The binder covers a patch of strands and loops on the tRNA_anti-like protein from Niabella, a surface where exposed hydrophobic side chains lie among charged ones. The binder is a nanobody, numbered sequentially along its chain rather than by an antibody scheme.

Target sequence: MKKGKRVLLFLLAGLLLGGGYGYYQYNRKSPDVKAERAAITTNAPALVAAFSSDEPSANRKYVEKIIAVTGTVTGVKIDTAGQATVFLDGNDPMAAVTCSFYDTETATVKKLTPGQQVTVKGVCTGKLMDVVLNKCSIVH

Starting nanobody: QLQLVESGGGLVQAGGSLRLSCTASGSPDSMGWFRQGPGKEREFVAVIYVNTGKLYYVDSVKGRFTISRDNAKNTLYLQMNSLKSEDTAVYYCAAIVYAAFSYIYWGKGTRVTVSS

On the target, the strands present T74, G75, K77, F87 and D89. One loop contributes N91 through A95, another P114, and another L128, M129 and D130. All the structures and binding effects described here come from computation, not from measurement. Every replacement is in the nanobody, and each mutant is made from the best design so far.

## Mutant 1: Y98A and Y103H

The Y98A, Y103H mutant is predicted to bind far worse than the starting design. The binder's Y98 lies across target T74, G75, K77 and F87 and hydrogen-bonds to T74, whereas its Y103 only grazes target M129. The mutant has no reliable pose. Losing the broad ring at 98 is the likelier cause, though the pair does not separate the two effects.

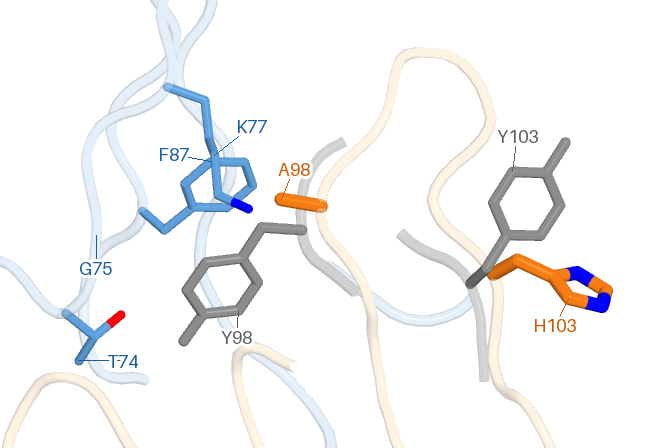
Y98A and Y103H laid onto the earlier pose near target T74, G75, K77 and F87, with old side chains gray, new ones orange and target residues blue. These views use one predicted model apiece and draw its polar contacts as dashes; the discussion ignores those that don't recur across predictions.

## Mutant 2: Y49I and N51L

With Y49I and N51L in place, the nanobody is predicted to outbind the starting design. Its Y49 and N51 hydrogen-bond to the target backbone at D92 and T74, respectively. Both bonds go: the new I49 rests against target T74, and L51 keeps the contact with target P114. Burying aliphatic side chains here may repay the lost bonds, but neither replacement can take the credit alone. Both are carried forward.

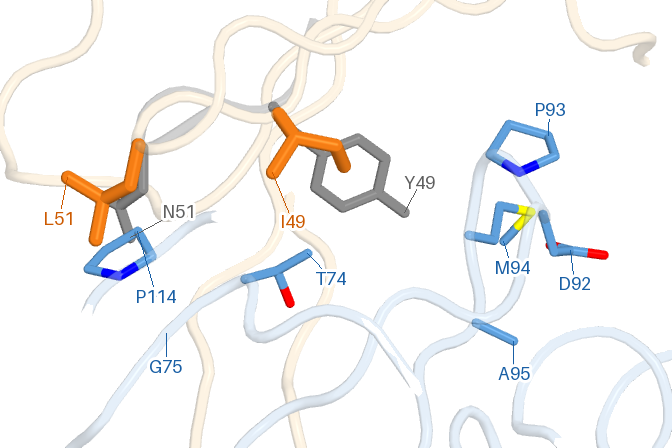
Y49I and N51L among target T74, P114 and the loop from D92 to A95.

## Mutant 3: I49D

In the model, I49D severely impairs recognition of the target. The binder's I49 sits against target T74, and with aspartate there the nanobody cannot be placed with confidence. A carboxylate is costly to bury, which probably makes it a poor substitute at a position that accommodates isoleucine or tyrosine. I49 stays.

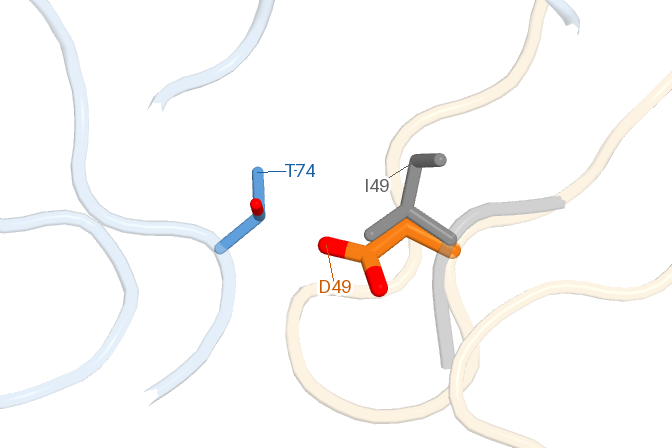
I49D laid onto the earlier pose beside target T74.

## Mutant 4: Y98H

Computed against the best design so far, Y98H is strongly negative for binding. No dependable pose emerges, so the histidine's contacts are unknown. Its ring is smaller and more polar than tyrosine's, and it may be unable to cover target G75, K77 and F87 while also bonding to T74. The tyrosine is retained.

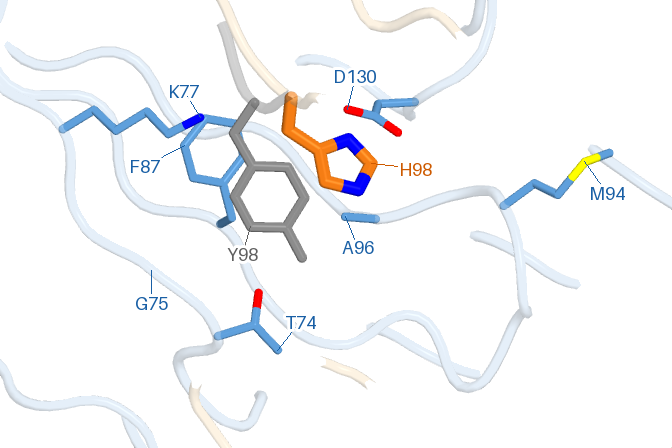
Y98H with target T74, G75, K77, F87 and their neighbours.

## Mutant 5: K54P and A99G

Relative to the best design so far, K54P with A99G greatly weakens the predicted association. The binder's K54 forms a salt bridge with target D89 and a hydrogen bond with N91, while its A99 merely brushes target F87 and T98. The mutant's placement is uncertain. Proline removes the charge and constrains the backbone, and glycine loosens a loop, so either could contribute. The pair is dropped.

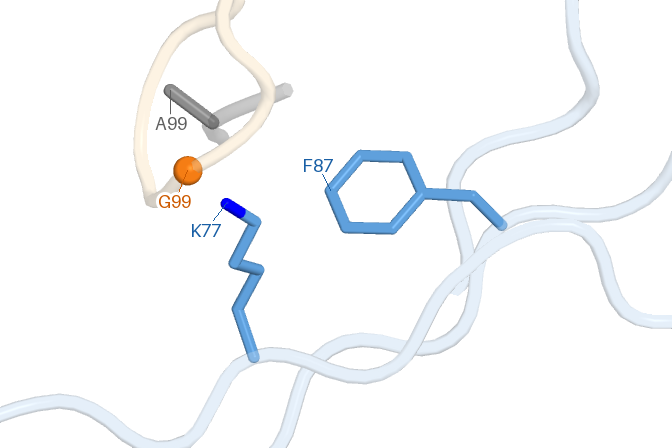
A99G laid onto the earlier pose near target K77 and F87.

## Mutant 6: T52S and Y98N

The modelled binding of the T52S, Y98N mutant falls far short of the best design so far. Serine removes a methyl group from the binder's T52, which touches target T74 and P114, and asparagine removes the ring that covers the target's strands. There is no trustworthy pose to inspect. Given Y98H, I suspect position 98, without being able to clear the serine. Neither is kept.

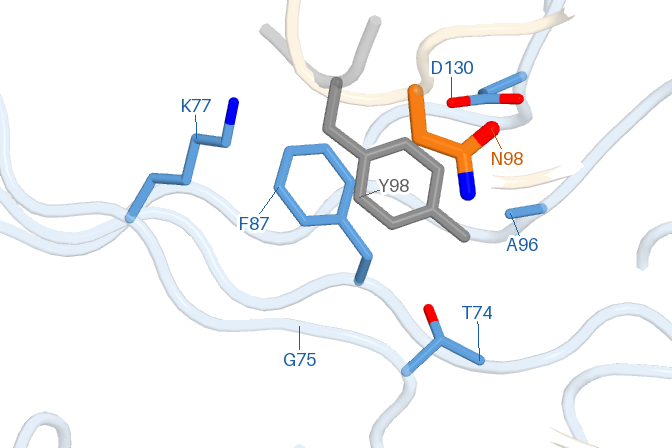
Y98N with target T74, G75, K77, F87, A96 and D130.

## Mutant 7: L51F and Y56T

With L51F and Y56T in place, the nanobody is expected to bind much more weakly. The binder's Y56 hydrogen-bonds to target D89 and lies along N91, D92 and P93, a span that threonine is probably too short to cover. Phenylalanine might also crowd target P114, where leucine fits. The model settles on no clear pose, and both replacements are discarded.

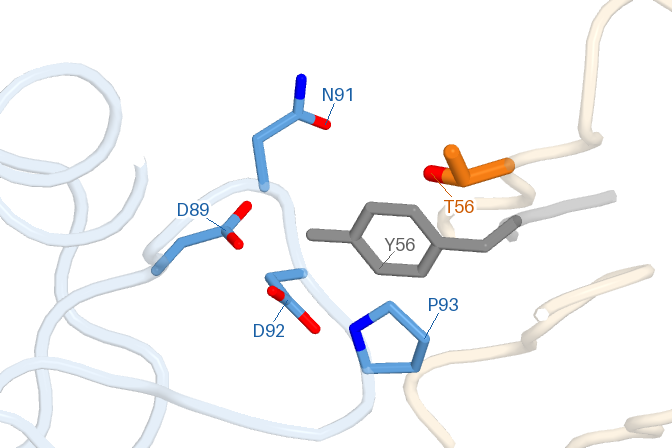
Y56T beside target D89, N91, D92 and P93.

## Mutant 8: Y56K

According to the model, Y56K badly damages recognition of the target. Lysine could in principle pair with target D89 or D92, but no convincing complex forms. This suggests that the tyrosine's flat surface against the loop, with its hydroxyl reaching D89, matters more here than a complementary charge. The binder keeps Y56.

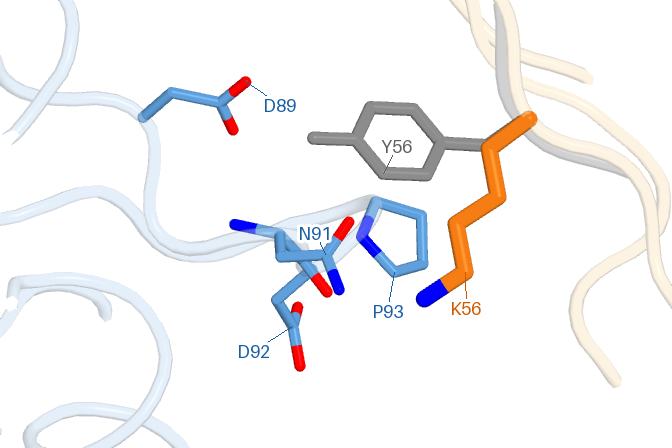
Y56K laid onto the earlier pose against target D89, N91, D92 and P93.

## Mutant 9: T52I and I104D

The computed outcome for T52I with I104D is heavily negative for binding, and the pose shifts. The binder's I52 touches target P114 but lacks threonine's contact with T74, and D104 finds no stable partner where I104 grazes target M94. Elsewhere, the binder's I96 leaves target M94 and M129, and its S102 trades a hydrogen bond to target D130 for contact with M129. A new charge near those methionines may drive the shift, though it is not tested alone. The mutant is set aside.

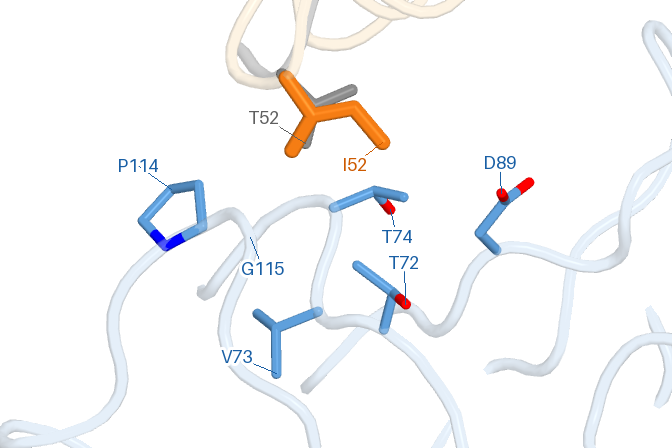
T52I with target T74, P114 and surrounding residues.

## Mutant 10: K54T

Compared with the best design so far, K54T sharply weakens the modelled association. Threonine is short and neutral, so it cannot reproduce lysine's salt bridge to target D89 and may not reach N91. The resulting pose is unreliable, but losing these polar links is a reasonable explanation. K54 remains.

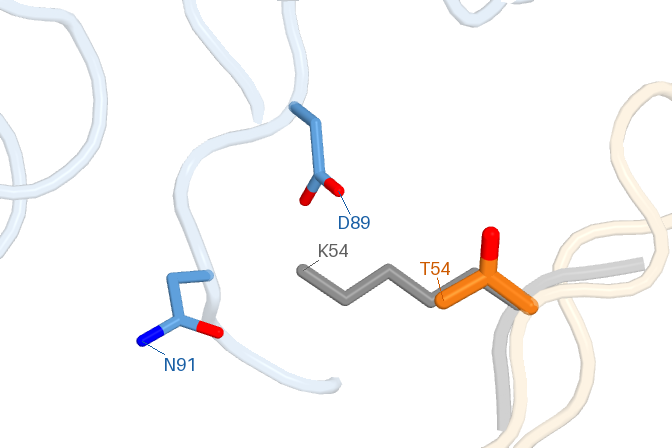
K54T laid onto the earlier pose near target D89 and N91.

## Mutant 11: T52D and Y98H

In predicted binding, the T52D, Y98H mutant trails the best design so far by a wide margin. Aspartate puts a charge where the binder's T52 meets target T74 and P114, and histidine again replaces the tyrosine over the strands. No secure pose is found. Since Y98H is already very damaging alone, we learn little about aspartate at 52, and neither replacement goes forward.

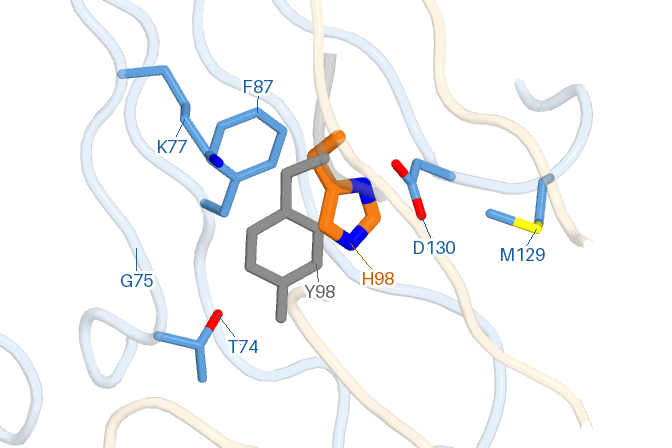
Y98H laid onto the earlier pose with target T74, G75, K77, F87, M129 and D130.

## Mutant 12: S102G

With S102G in place, the nanobody is predicted to do far worse than the best design so far. The binder's S102 hydrogen-bonds to target D130, and the glycine mutant has no well-defined placement. Glycine both removes the hydroxyl and makes the binder's loop more flexible, and either effect could explain the loss. The serine stays.

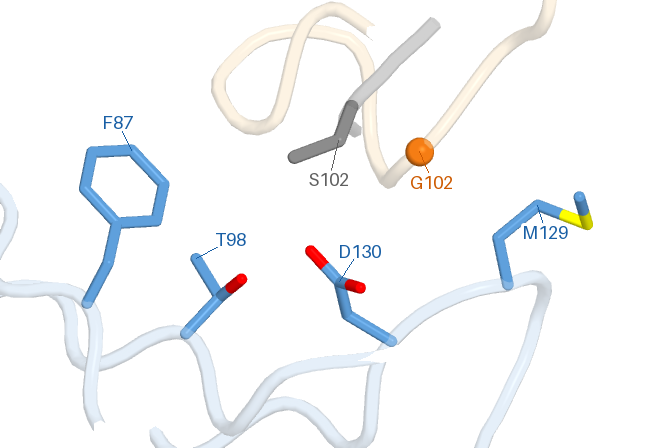
S102G near target F87, T98, M129 and D130.

## Mutant 13: K54D

Per the model, K54D greatly impairs recognition of the target. It puts a negative charge where lysine pairs with target D89 and bonds to N91. The pose is too uncertain to read, but the salt bridge is no longer possible and repulsion from D89 is likely. The replacement is not kept.

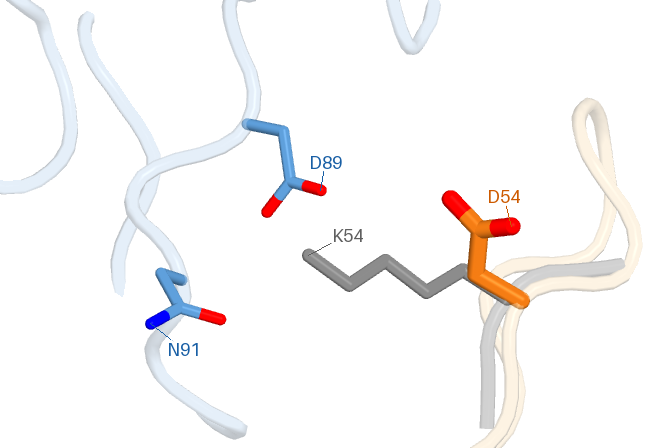
K54D laid onto the earlier pose beside target D89 and N91.

## Mutant 14: S30R

Computed against the best design so far, S30R is positive for binding. The binder's S30 makes no lasting contact with the target, whereas arginine reaches the target backbone at D92, P93 and A95 and hydrogen-bonds there. A guanidinium group is well suited to gathering the exposed carbonyls of a loop, which probably explains the gain. S30R is carried forward.

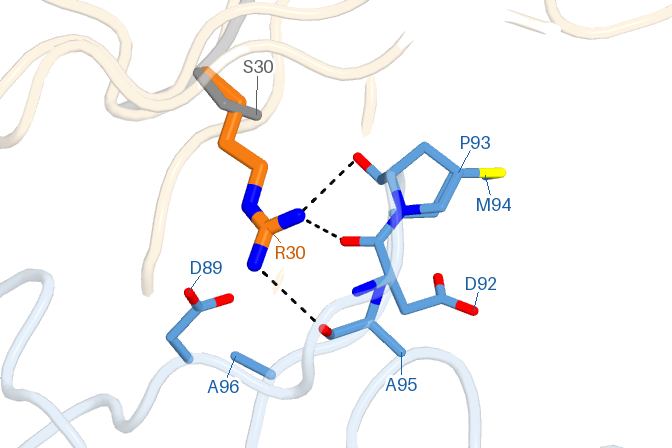
S30R with target D89 and the stretch from D92 to A96.

## Mutant 15: K54I and Y98K

Relative to the best design so far, K54I with Y98K leaves the predicted association about the same. The binder's I54 only skims target D89, giving up the salt bridge and the bond to N91. Its K98 loses tyrosine's contacts with target T74 and G75, but lies against F87, A96 and D130, forms a salt bridge with D130, and makes hydrogen bonds involving backbone atoms with K77 and M94. The binder's R30 also settles against target P93, while its S102 and I104 take over from I96 on target M129.

These new contacts may offset the losses. The binder's R30, absent from earlier mutants at 54 and 98, may also help hold the pose. With no net gain, the pair is not adopted.

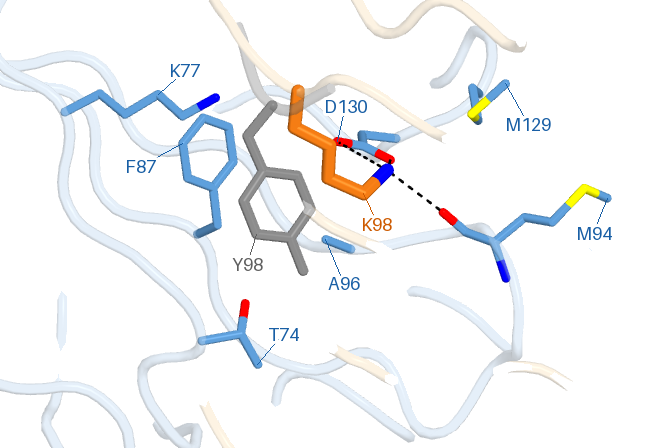
Y98K among target T74, K77, F87, M94, A96, M129 and D130.

## Mutant 16: R30G and L51N

The R30G, L51N mutant's computed binding is far below that of the best design so far. Glycine gives up arginine's bonds to the target loop, and asparagine fails to keep leucine's contact with target P114. The pose shifts, and the binder also loses the Y56 bond to the target's D92 backbone, the I96 contact with target M94 and the Y98 contact with target G75. Removing both footholds seems to loosen the wider interface, so R30 and L51 stay.

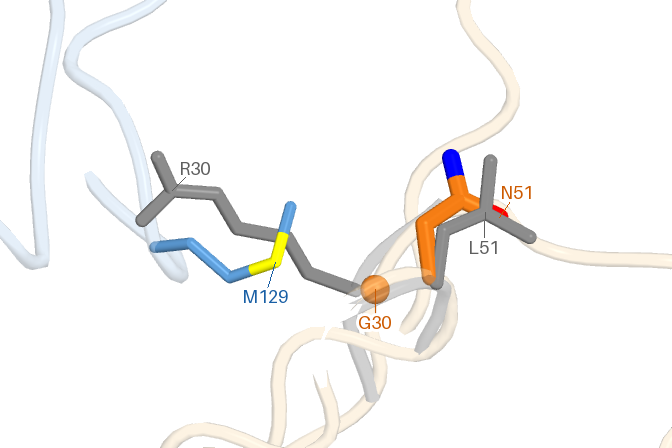
R30G and L51N, with the old binder laid onto the new pose and target M129 drawn.

## Mutant 17: T52I and A99G

With T52I and A99G in place, the nanobody is expected to outbind the best design so far. The contacts do not explain why: the binder's I52 meets target T74 and P114 as threonine does, and its G99 brushes target F87 and T98 as alanine does. Both replacements are carried forward. Their earlier partners, I104D and K54P, now look the likelier causes of the losses in mutants 9 and 5, although those mutants also lack R30.

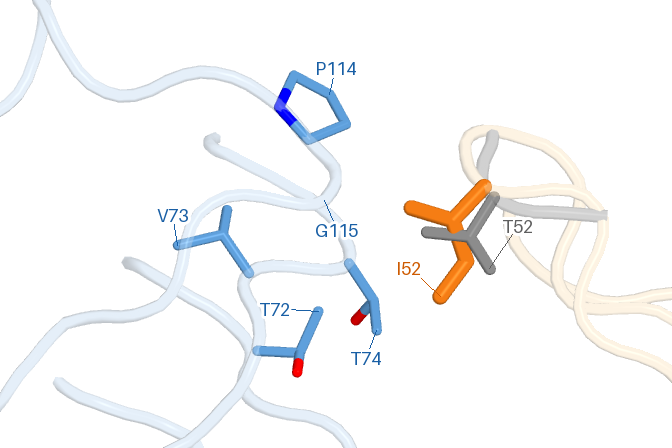
T52I beside target T72, V73, T74, P114 and G115.

## Mutant 18: R30Q

The model indicates that R30Q severely impairs recognition of the target. Glutamine can donate hydrogen bonds, but it is shorter than arginine and uncharged, and probably cannot bridge the target backbone at D92, P93 and A95. No reliable pose is available to confirm that. R30 is retained.

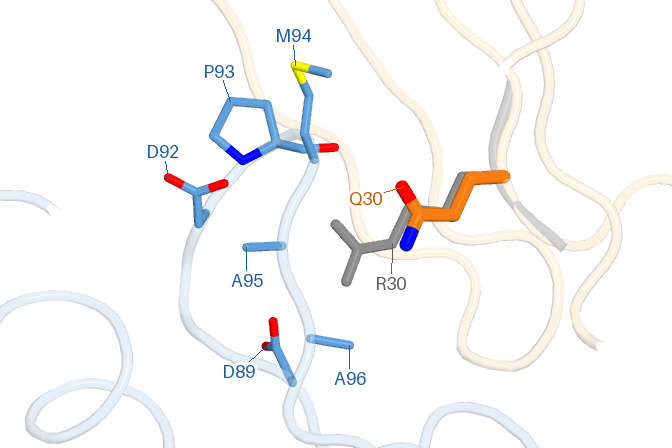
R30Q laid onto the earlier pose near target D89 and D92 through A96.

## The final design

The best design overall is mutant 17, which carries S30R, Y49I, N51L, T52I and A99G. It is predicted to bind far better than the starting nanobody, and its interface is modelled with confidence.

Final sequence: QLQLVESGGGLVQAGGSLRLSCTASGSPDRMGWFRQGPGKEREFVAVIIVLIGKLYYVDSVKGRFTISRDNAKNTLYLQMNSLKSEDTAVYYCAAIVYGAFSYIYWGKGTRVTVSS

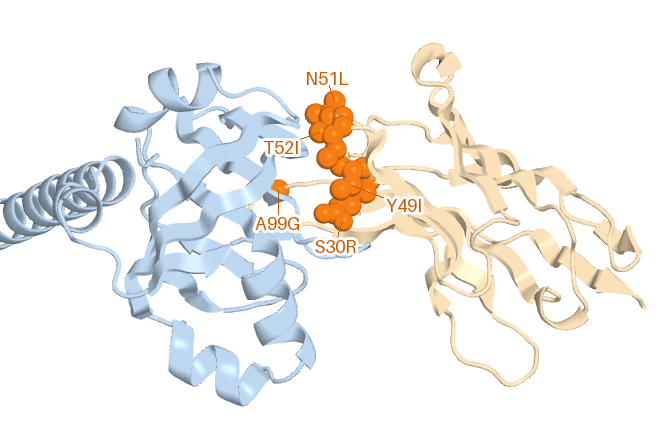
The final complex, with the target pale blue, the binder pale orange and the side chains that differ from the start as orange spheres.

## What this target wants

Around target D89 to A95, the predictions favor long side chains that make specific polar contacts: arginine at binder position 30 for the loop backbone, lysine at 54 for D89 and N91, and tyrosine at 56 to bond to D89 and lie along the loop. Beside target T74 and P114, they favor aliphatic residues at binder positions 49, 51 and 52, though each arrives as part of a pair, as does glycine at 99.

Over the strands they favor tyrosine at binder position 98, with serine at 102 bonding to target D130. Lysine at 98 is a comparable alternative, seen only alongside I54 and R30. The binder's D29 pairs with target K77, and its F34, F44, V47, I96 and F101 cover target P93, M94, L128 and M129, but no mutant tests these positions.

The predictions argue against aspartate at binder positions 49 and 54, and less clearly at 104. They also disfavor shortening R30, removing the hydroxyl of S102, putting threonine at 54 or lysine at 56, and exchanging Y98 for a short side chain or a smaller ring.